Side-chain swaps in a minibinder against a bacterial aminopeptidase

The starting design is a helical minibinder of 67 residues that lies against a loop-rich surface of a bacterial aminopeptidase. All structures and binding effects here are computed rather than measured, and they may be mistaken.

Target sequence: MKKWILCFAAFCSTAAMAQTSNKEGSHYQFTVIKNMDAGDVENQGRTGTCWSFSGLSFFQAELLRNGKGKDLNLSEMFVVRKMYPLKAVNYVRMHGKANFGEGGGFPDDLLCLREYGMVPQSIYDGNRVKTYNHAEMTGLLENMTKSIGASEGIVNQNWKTAFDGVLNAYMGDAPQKFDYNGKSYTPQTFAKELGLNADDYVLVSSFTHHPYYEQFVLEIPDNWNWERVYNVPLKDLTDIAENAIQTGYTIAWASDVSEKGFNFREGLAIVPATELEDMTPDERKKAFDEPVTEKTITPELRQLAFDNFETQDDHGMLIVGMAKDQTGKVFFRVKNSWGTANPGNGYFYASEPFFAYKTTCIMLNKKALPAAIAKKLGIKQ

Starting binder sequence: SARERLRRFSVRLRKAFYFYVNMFESFGEDFDEDDQEEFINFLKKKGGKELTEEDEKELIELAKEEI

In silico complex, binder last:
Amino acid sequence: MKKWILCFAAFCSTAAMAQTSNKEGSHYQFTVIKNMDAGDVENQGRTGTCWSFSGLSFFQAELLRNGKGKDLNLSEMFVVRKMYPLKAVNYVRMHGKANFGEGGGFPDDLLCLREYGMVPQSIYDGNRVKTYNHAEMTGLLENMTKSIGASEGIVNQNWKTAFDGVLNAYMGDAPQKFDYNGKSYTPQTFAKELGLNADDYVLVSSFTHHPYYEQFVLEIPDNWNWERVYNVPLKDLTDIAENAIQTGYTIAWASDVSEKGFNFREGLAIVPATELEDMTPDERKKAFDEPVTEKTITPELRQLAFDNFETQDDHGMLIVGMAKDQTGKVFFRVKNSWGTANPGNGYFYASEPFFAYKTTCIMLNKKALPAAIAKKLGIKQ
Amino acid sequence: SARERLRRFSVRLRKAFYFYVNMFESFGEDFDEDDQEEFINFLKKKGGKELTEEDEKELIELAKEEI
């Protein structure tokens, strides 16, 4: 087990600023601005359930911010178990003209919190053996829903029972009630006692194809339930993120990380002005070892990448901190759900250009919005 | 170069390639035959196009080089 050494001076008035880096031996020098406790780094394994891991990590960070939930892990698989049937019904209602798969979004976490509650991971973990792998289970479920969705006749409703049977066989039965710390709960009474309220949270994005300061249905395949997000100018999106972190709030972050500039093993996500594919091997090594000039991200450049498929609905994570490199460039400290084997022990640093370029949406507490932006959105804090 | 060898594939398939390699590399494990089969199935699902056996062999070789 490797030891964490975060040299943080205990006294403020004469203390040196804390310094860290993306990996051991790197020439990046991060001055830490903010770093919040977000609980355990988990491993989603070979599943497309990052939306549940990151959304529940967000709820866990919110509990910690409120002085609750120390050592509590919420069950991501309870949320998955509750959402898959709803996604299947939606697919069938749409006659197979919708997306069904393992993917989802932060609205699904809010839907589960609102309609079903939460459970501790210690009570229900979805029948994990060593690591999660849903490929066999979801293959069966996809074929079942495809067959039903393609029906030309009257659809018998027994397929819903069969669908639940497959989920129960692979994931175990979701708890209806349980004992935790000497008290009896339902999932709904447990969530209520934790004080989690889905109405505290909003989703925000930034695209030029919808009016700013209005809500829209984000056009991504994993938004299967047509949930709305607030639209803001790109500068407001980055200002929201900086303000949230600086004032002690974490951010659930949905971003495209299918990029050469995203390198979890290097502990970095960057957007070099020179395309990584056009660099020599030595130049690429330096790009992850010391600061590089990054692209200037405009609303138009960001929009083109969404419209031309370079930016897609991809991965959910949690922003838990902020730092500046030695050139003064802002980086966000990000908690992933791919275990702890990378240099950052499950964390990495994303440059603000990467955030501006590749974000599809964020979820955050309404109180973390800058007051002027909240007013423009009509959001009461 | 990896740039030239991947360029003939679709945007979706190239992005799926980078995602998988990044995720798998984070585990620090060998890329065995079961992992290679899983990798190809992941690319087929995300890339949306059928791959020839020749394509699959090339993509596996590229992944081995990156991992």

The binder's second helix supplies most of the interface. Its Lys15 forms salt bridges with target Asp256 and Glu259, its Phe19 and Met23 rest on target Trp338, and its Asn22 hydrogen-bonds to the target backbone at Phe262 and Phe264. From the first helix, binder Arg3 touches target Glu277, and from the third, binder Asp35 and Glu38 pair with target Arg46. Each round makes swaps in the parent, the best design so far, and is judged against it.

Round 1. The swaps are F19Y+S26A, and the predicted outcome is essentially no change in affinity. Binder Tyr19 keeps most of the phenylalanine's packing and adds a hydrogen bond to target His315. Binder Ala26 touches target Phe264, as the serine does, and also Trp338. Both swaps are conservative, which may explain the tie. The parent stays.

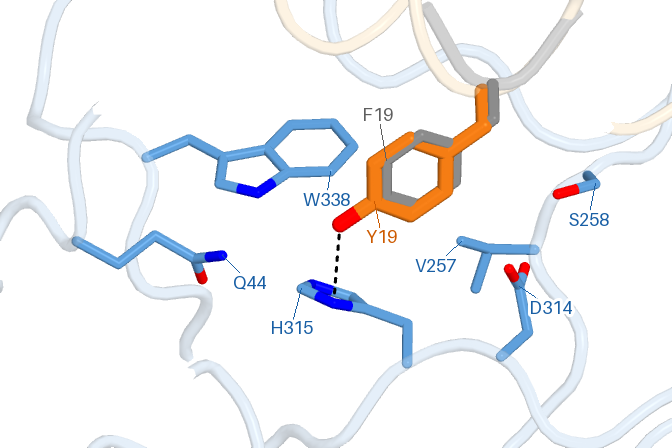
F19Y, with the old side chain gray, the new one orange, and target residues including His315 and Trp338 blue. These views use one predicted model apiece and draw its polar contacts as dashes; the description keeps to bonds found in a majority of the models.

Round 2. Relative to the parent, K15G+N22L is predicted to make a far poorer binder. No reliable pose emerges, so the new contacts are unknown. Glycine cannot reproduce the salt bridges of binder Lys15, and leucine lacks the amide with which binder Asn22 holds the target backbone. Either loss could be responsible, and both swaps are dropped.

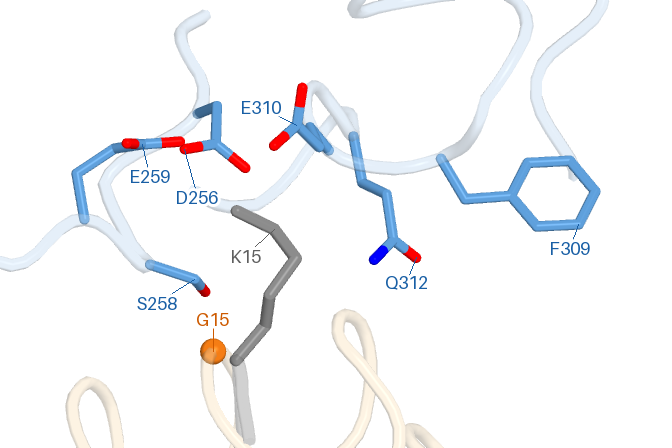
K15G beside target Asp256, Ser258, Glu259 and Glu310.

Round 3. Following K15R+F19V, the complex shows severely impaired predicted binding. Again the binder cannot be placed with confidence. Arginine preserves the charge at binder position 15, but its broad tip may not fit where the lysine's does, while valine removes the ring lying against target His315 and Trp338. The two effects cannot be separated, and the parent stands.

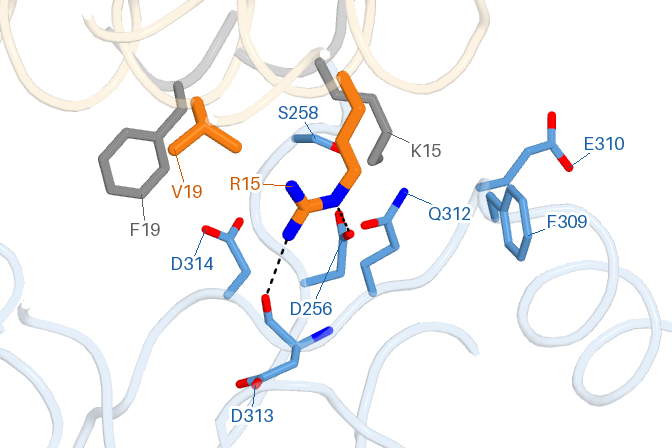
K15R+F19V with target Asp256, Ser258, Glu310 and Asp314.

Round 4. The computed effect of R3Y+M23K on binding is positive. Where binder Arg3 touches only target Glu277, the tyrosine also lies against Lys260, Leu276 and Arg284. Binder Lys23 retains the methionine's contact with target Trp338, reaches Gln44, and hydrogen-bonds to the backbone of Gly45 and Thr47. Lysine plausibly suits this spot by offering a hydrocarbon stem to the ring and an amine to the loop. Either swap may contribute, and both enter the new parent.

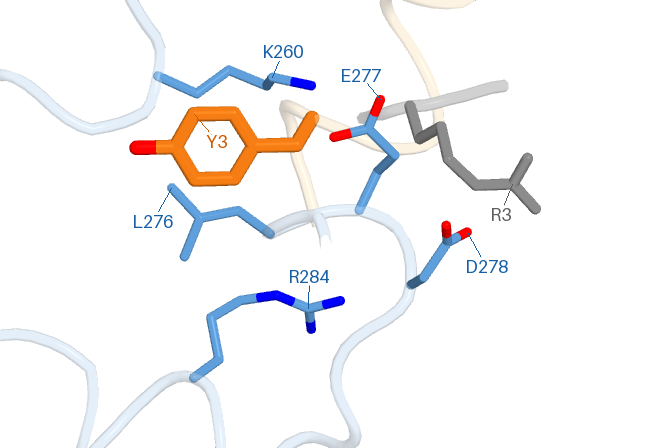
R3Y among target Lys260, Leu276, Glu277 and Arg284.

Round 5. For S26W+D35Y, the predicted outcome is a loss of affinity. Binder Trp26 extends beyond target Trp338 to Phe264, Arg265, Ala341 and Asn342, but binder Phe19 loses touch with target Ser258 and His315. Binder Tyr35 exchanges a salt bridge to target Arg46 for a hydrogen bond and packing. The added bulk apparently fails to repay the lost charge pair or the disturbed packing, and the swaps are discarded.

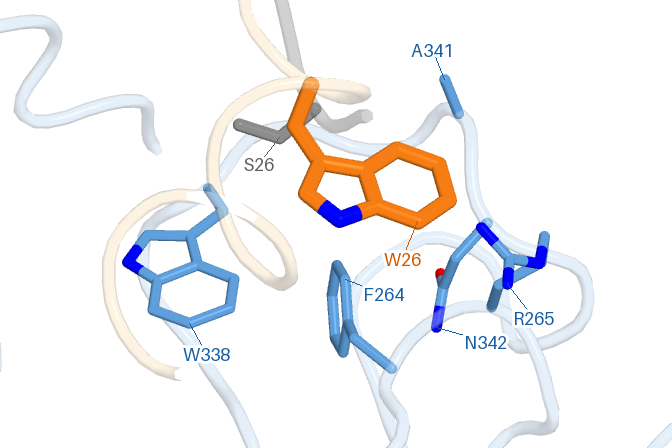
S26W near target Phe264, Arg265 and Trp338.

Round 6. Compared with the parent, Y3I+K15E gives a much poorer binder in the prediction. Binder Glu15 puts a negative charge beside target Asp256 and Glu259, turning attraction into likely repulsion. Binder Ile3 keeps the tyrosine's partners except target Leu276. The charge reversal is the more plausible cause, although it is not tested alone. The parent is retained.

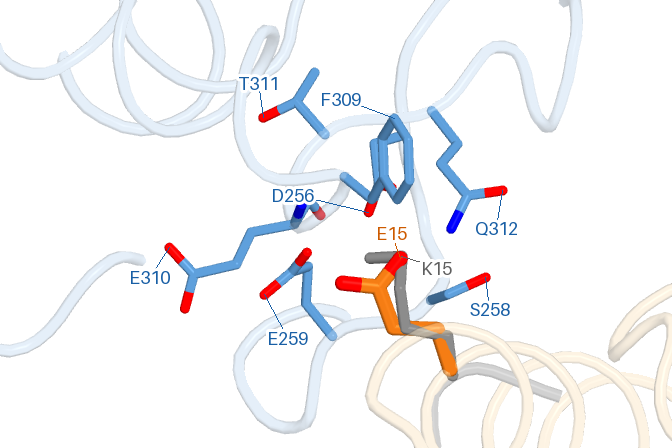
K15E beside target Asp256, Glu259 and Glu310.

Round 7. After S1N+Y18I, modelled binding is about the same. Binder Ser1 only grazes target Arg284, whereas asparagine hydrogen-bonds to the target backbone at Leu276 and Met279. Binder Ile18 covers target Ser258, Glu259 and Lys260 just as the tyrosine does. A ring may therefore be dispensable here, unless the two swaps offset each other. Neither is carried forward.

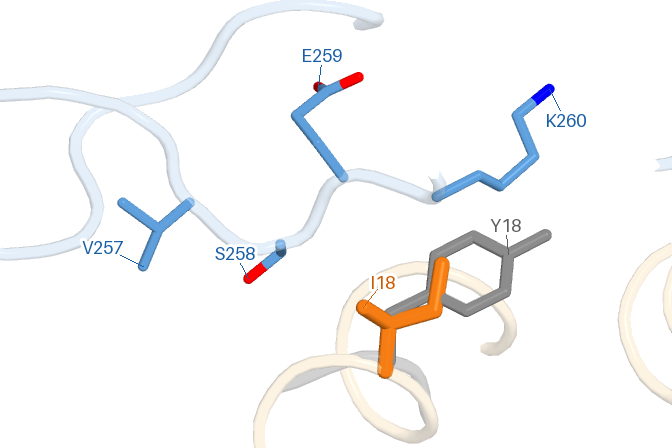
Y18I against target Ser258, Glu259 and Lys260.

Round 8. The predicted effect of V21W+N22I on binding is strongly negative. Binder Ile22 still touches target Phe262 and Trp338 but cannot make the asparagine's hydrogen bonds to the target backbone. Binder Val21 only brushes target Arg265, and the tryptophan replacing it finds no lasting partner. As in round 2, a hydrocarbon at position 22 may leave polar backbone groups unsatisfied. The parent stays.

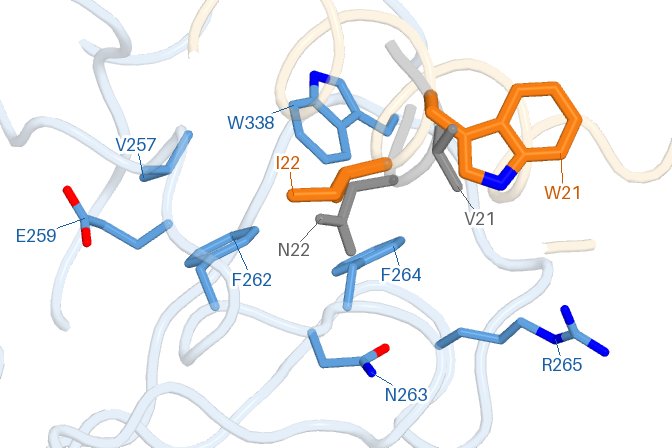
V21W+N22I with target Phe262, Phe264, Arg265 and Trp338.

Round 9. The swaps are Y3R+E38A, and the prediction is a loss of affinity. Restoring binder Arg3 gives up contact with target Leu276 and Arg284. Binder Ala38, short and uncharged, loses the glutamate's salt bridge and scarcely reaches target Arg46. Both flanking helices thus surrender contacts, and either could account for the decline. Both swaps are dropped.

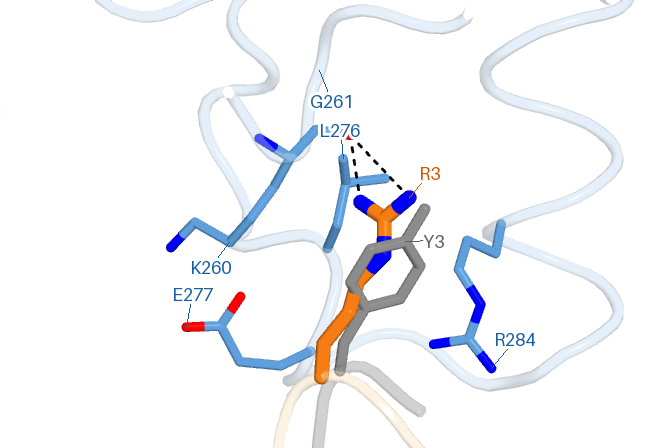
Y3R among target Lys260, Leu276, Glu277 and Arg284.

Round 10. Relative to the parent, F19Y+E25D is predicted to make a better binder. Binder Glu25 merely rests against target Arg265, whereas the shorter aspartate forms a salt bridge with it. Binder Tyr19 keeps target Asp314 and Trp338 but loses Val257, Ser258 and His315. New hydrogen bonds join binder Ser1, Val21 and Ser26 to target Arg284, Arg265 and Asn43, respectively. The salt bridge is an attractive explanation, given the tie with F19Y in round 1, but neither round isolates a swap. Both pass into the new parent.

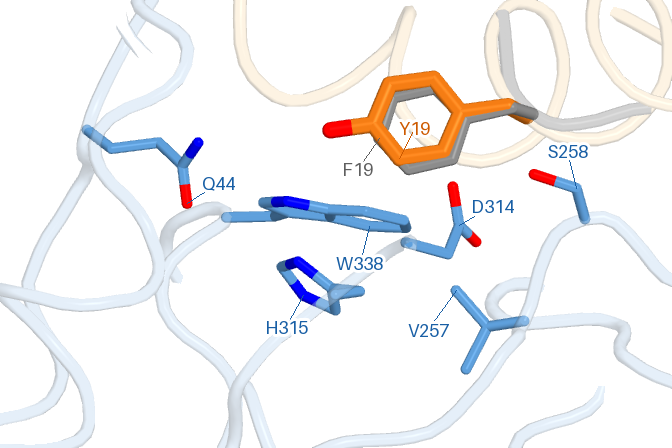
F19Y near target Asp314, His315 and Trp338.

Round 11. Following R7K+K23M, the complex shows impaired predicted binding. Binder Arg7 forms salt bridges with target Glu277 and Asp278, but lysine, despite its equal charge, only touches Glu277. Binder Met23 stays on target Trp338 while forfeiting the hydrogen bonds to Gly45 and Thr47. Packing alone seems an inadequate substitute at one or both sites, and the parent stands.

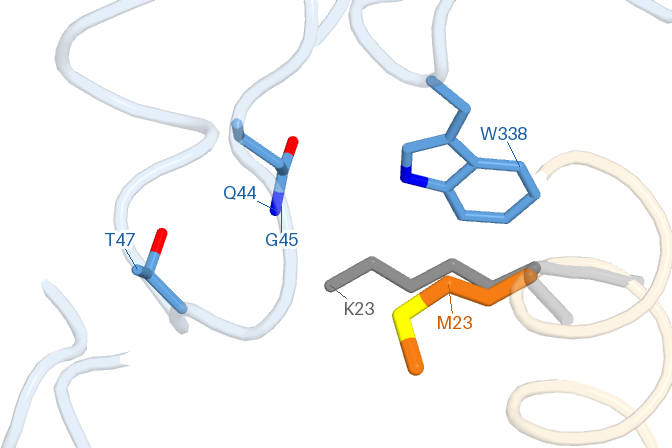
K23M with target Gln44, Gly45, Thr47 and Trp338.

Round 12. The computed effect of Y3T+F27G on binding is sharply negative. Of the tyrosine's partners, binder Thr3 reaches only target Glu277. Binder Gly27 loses the phenylalanine's packing against target Gly45 and Arg46, and glycine may also loosen the helix. Binder Glu4 and Arg7 no longer pack against target Glu277, suggesting that the disturbance spreads along the first helix. Neither swap is kept.

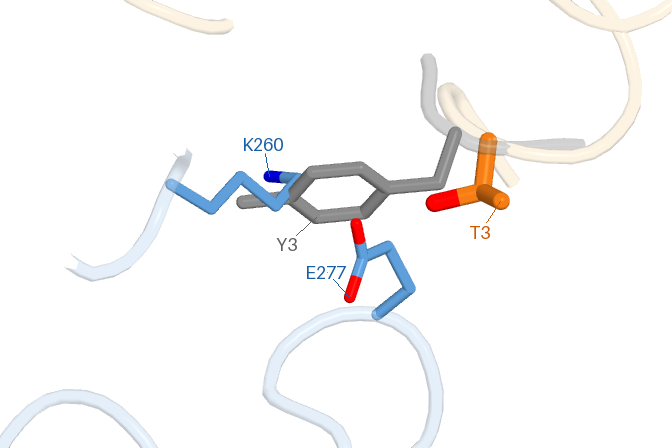
Y3T near target Lys260 and Glu277, with the old binder superimposed on the new pose.

Round 13. For D25Q+F27L, the predicted outcome is lower affinity. Binder Gln25 touches target Arg265 but has no charge for a salt bridge, and binder Leu27 keeps target Arg46 while losing Gly45. The hydrogen bonds gained by binder Val21 and Ser26 in round 10 also disappear. The charge, the ring or both may help seat this end of the helix. The parent is retained.

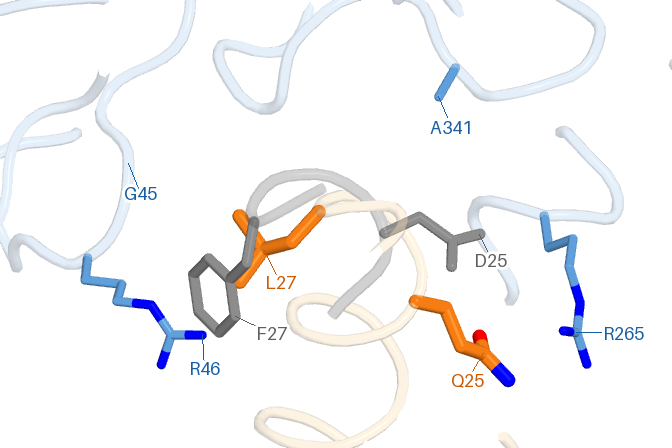
D25Q+F27L with target Gly45, Arg46 and Arg265.

Round 14. Against the parent, Y3D+I67L is expected to make a poorer binder. Binder Asp3 gains a salt bridge to target Lys260 but loses the tyrosine's contacts with Leu276 and Arg284. At the binder's tail, Leu67 hardly meets target Arg265, on which the isoleucine rests. A new charge pair apparently does not make up for the lost packing, and the parent stays.

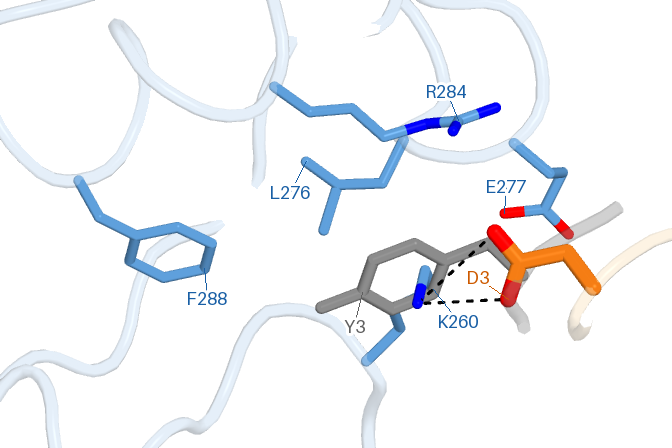
Y3D among target Lys260, Leu276, Glu277 and Arg284.

The best design overall comes from round 10. It carries R3Y+F19Y+M23K+E25D, has a confidently modelled interface, and is predicted to bind far better than the starting design.

Final binder sequence: SAYERLRRFSVRLRKAFYYYVNKFDSFGEDFDEDDQEEFINFLKKKGGKELTEEDEKELIELAKEEI

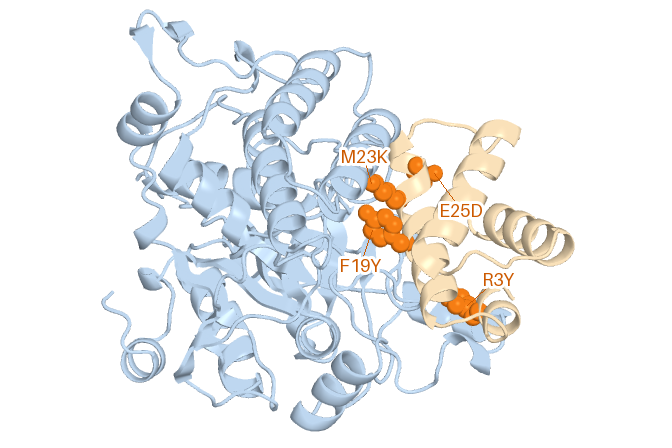
The whole final complex, with the target pale blue, the binder pale orange, and side chains that differ from the start as orange spheres.

Because the swaps come in pairs, the preferences of single positions are inferences. At the centre of the interface, the predictions favor polar groups matched to the target's loops: binder Lys15 for target Asp256 and Glu259, binder Asn22 and Lys23 as hydrogen-bond partners for the target backbone, and the short acid of binder Asp25 for target Arg265. On the flanks, they favor binder Arg7 facing target Glu277 and Asp278, and acids at binder positions 35 and 38 facing target Arg46.

They also favor aromatic rings on the binder: Tyr3 across target Lys260, Leu276, Glu277 and Arg284, tyrosine or phenylalanine at position 19 against target Trp338, and binder Phe27 over target Gly45 and Arg46. Binder position 18 appears to accept isoleucine, and position 26 seems best kept small. The predictions argue against replacing the binder's Lys15, making its positions 22 or 23 purely hydrophobic, neutralizing its interface acids, or giving up the rings at positions 3, 19 and 27.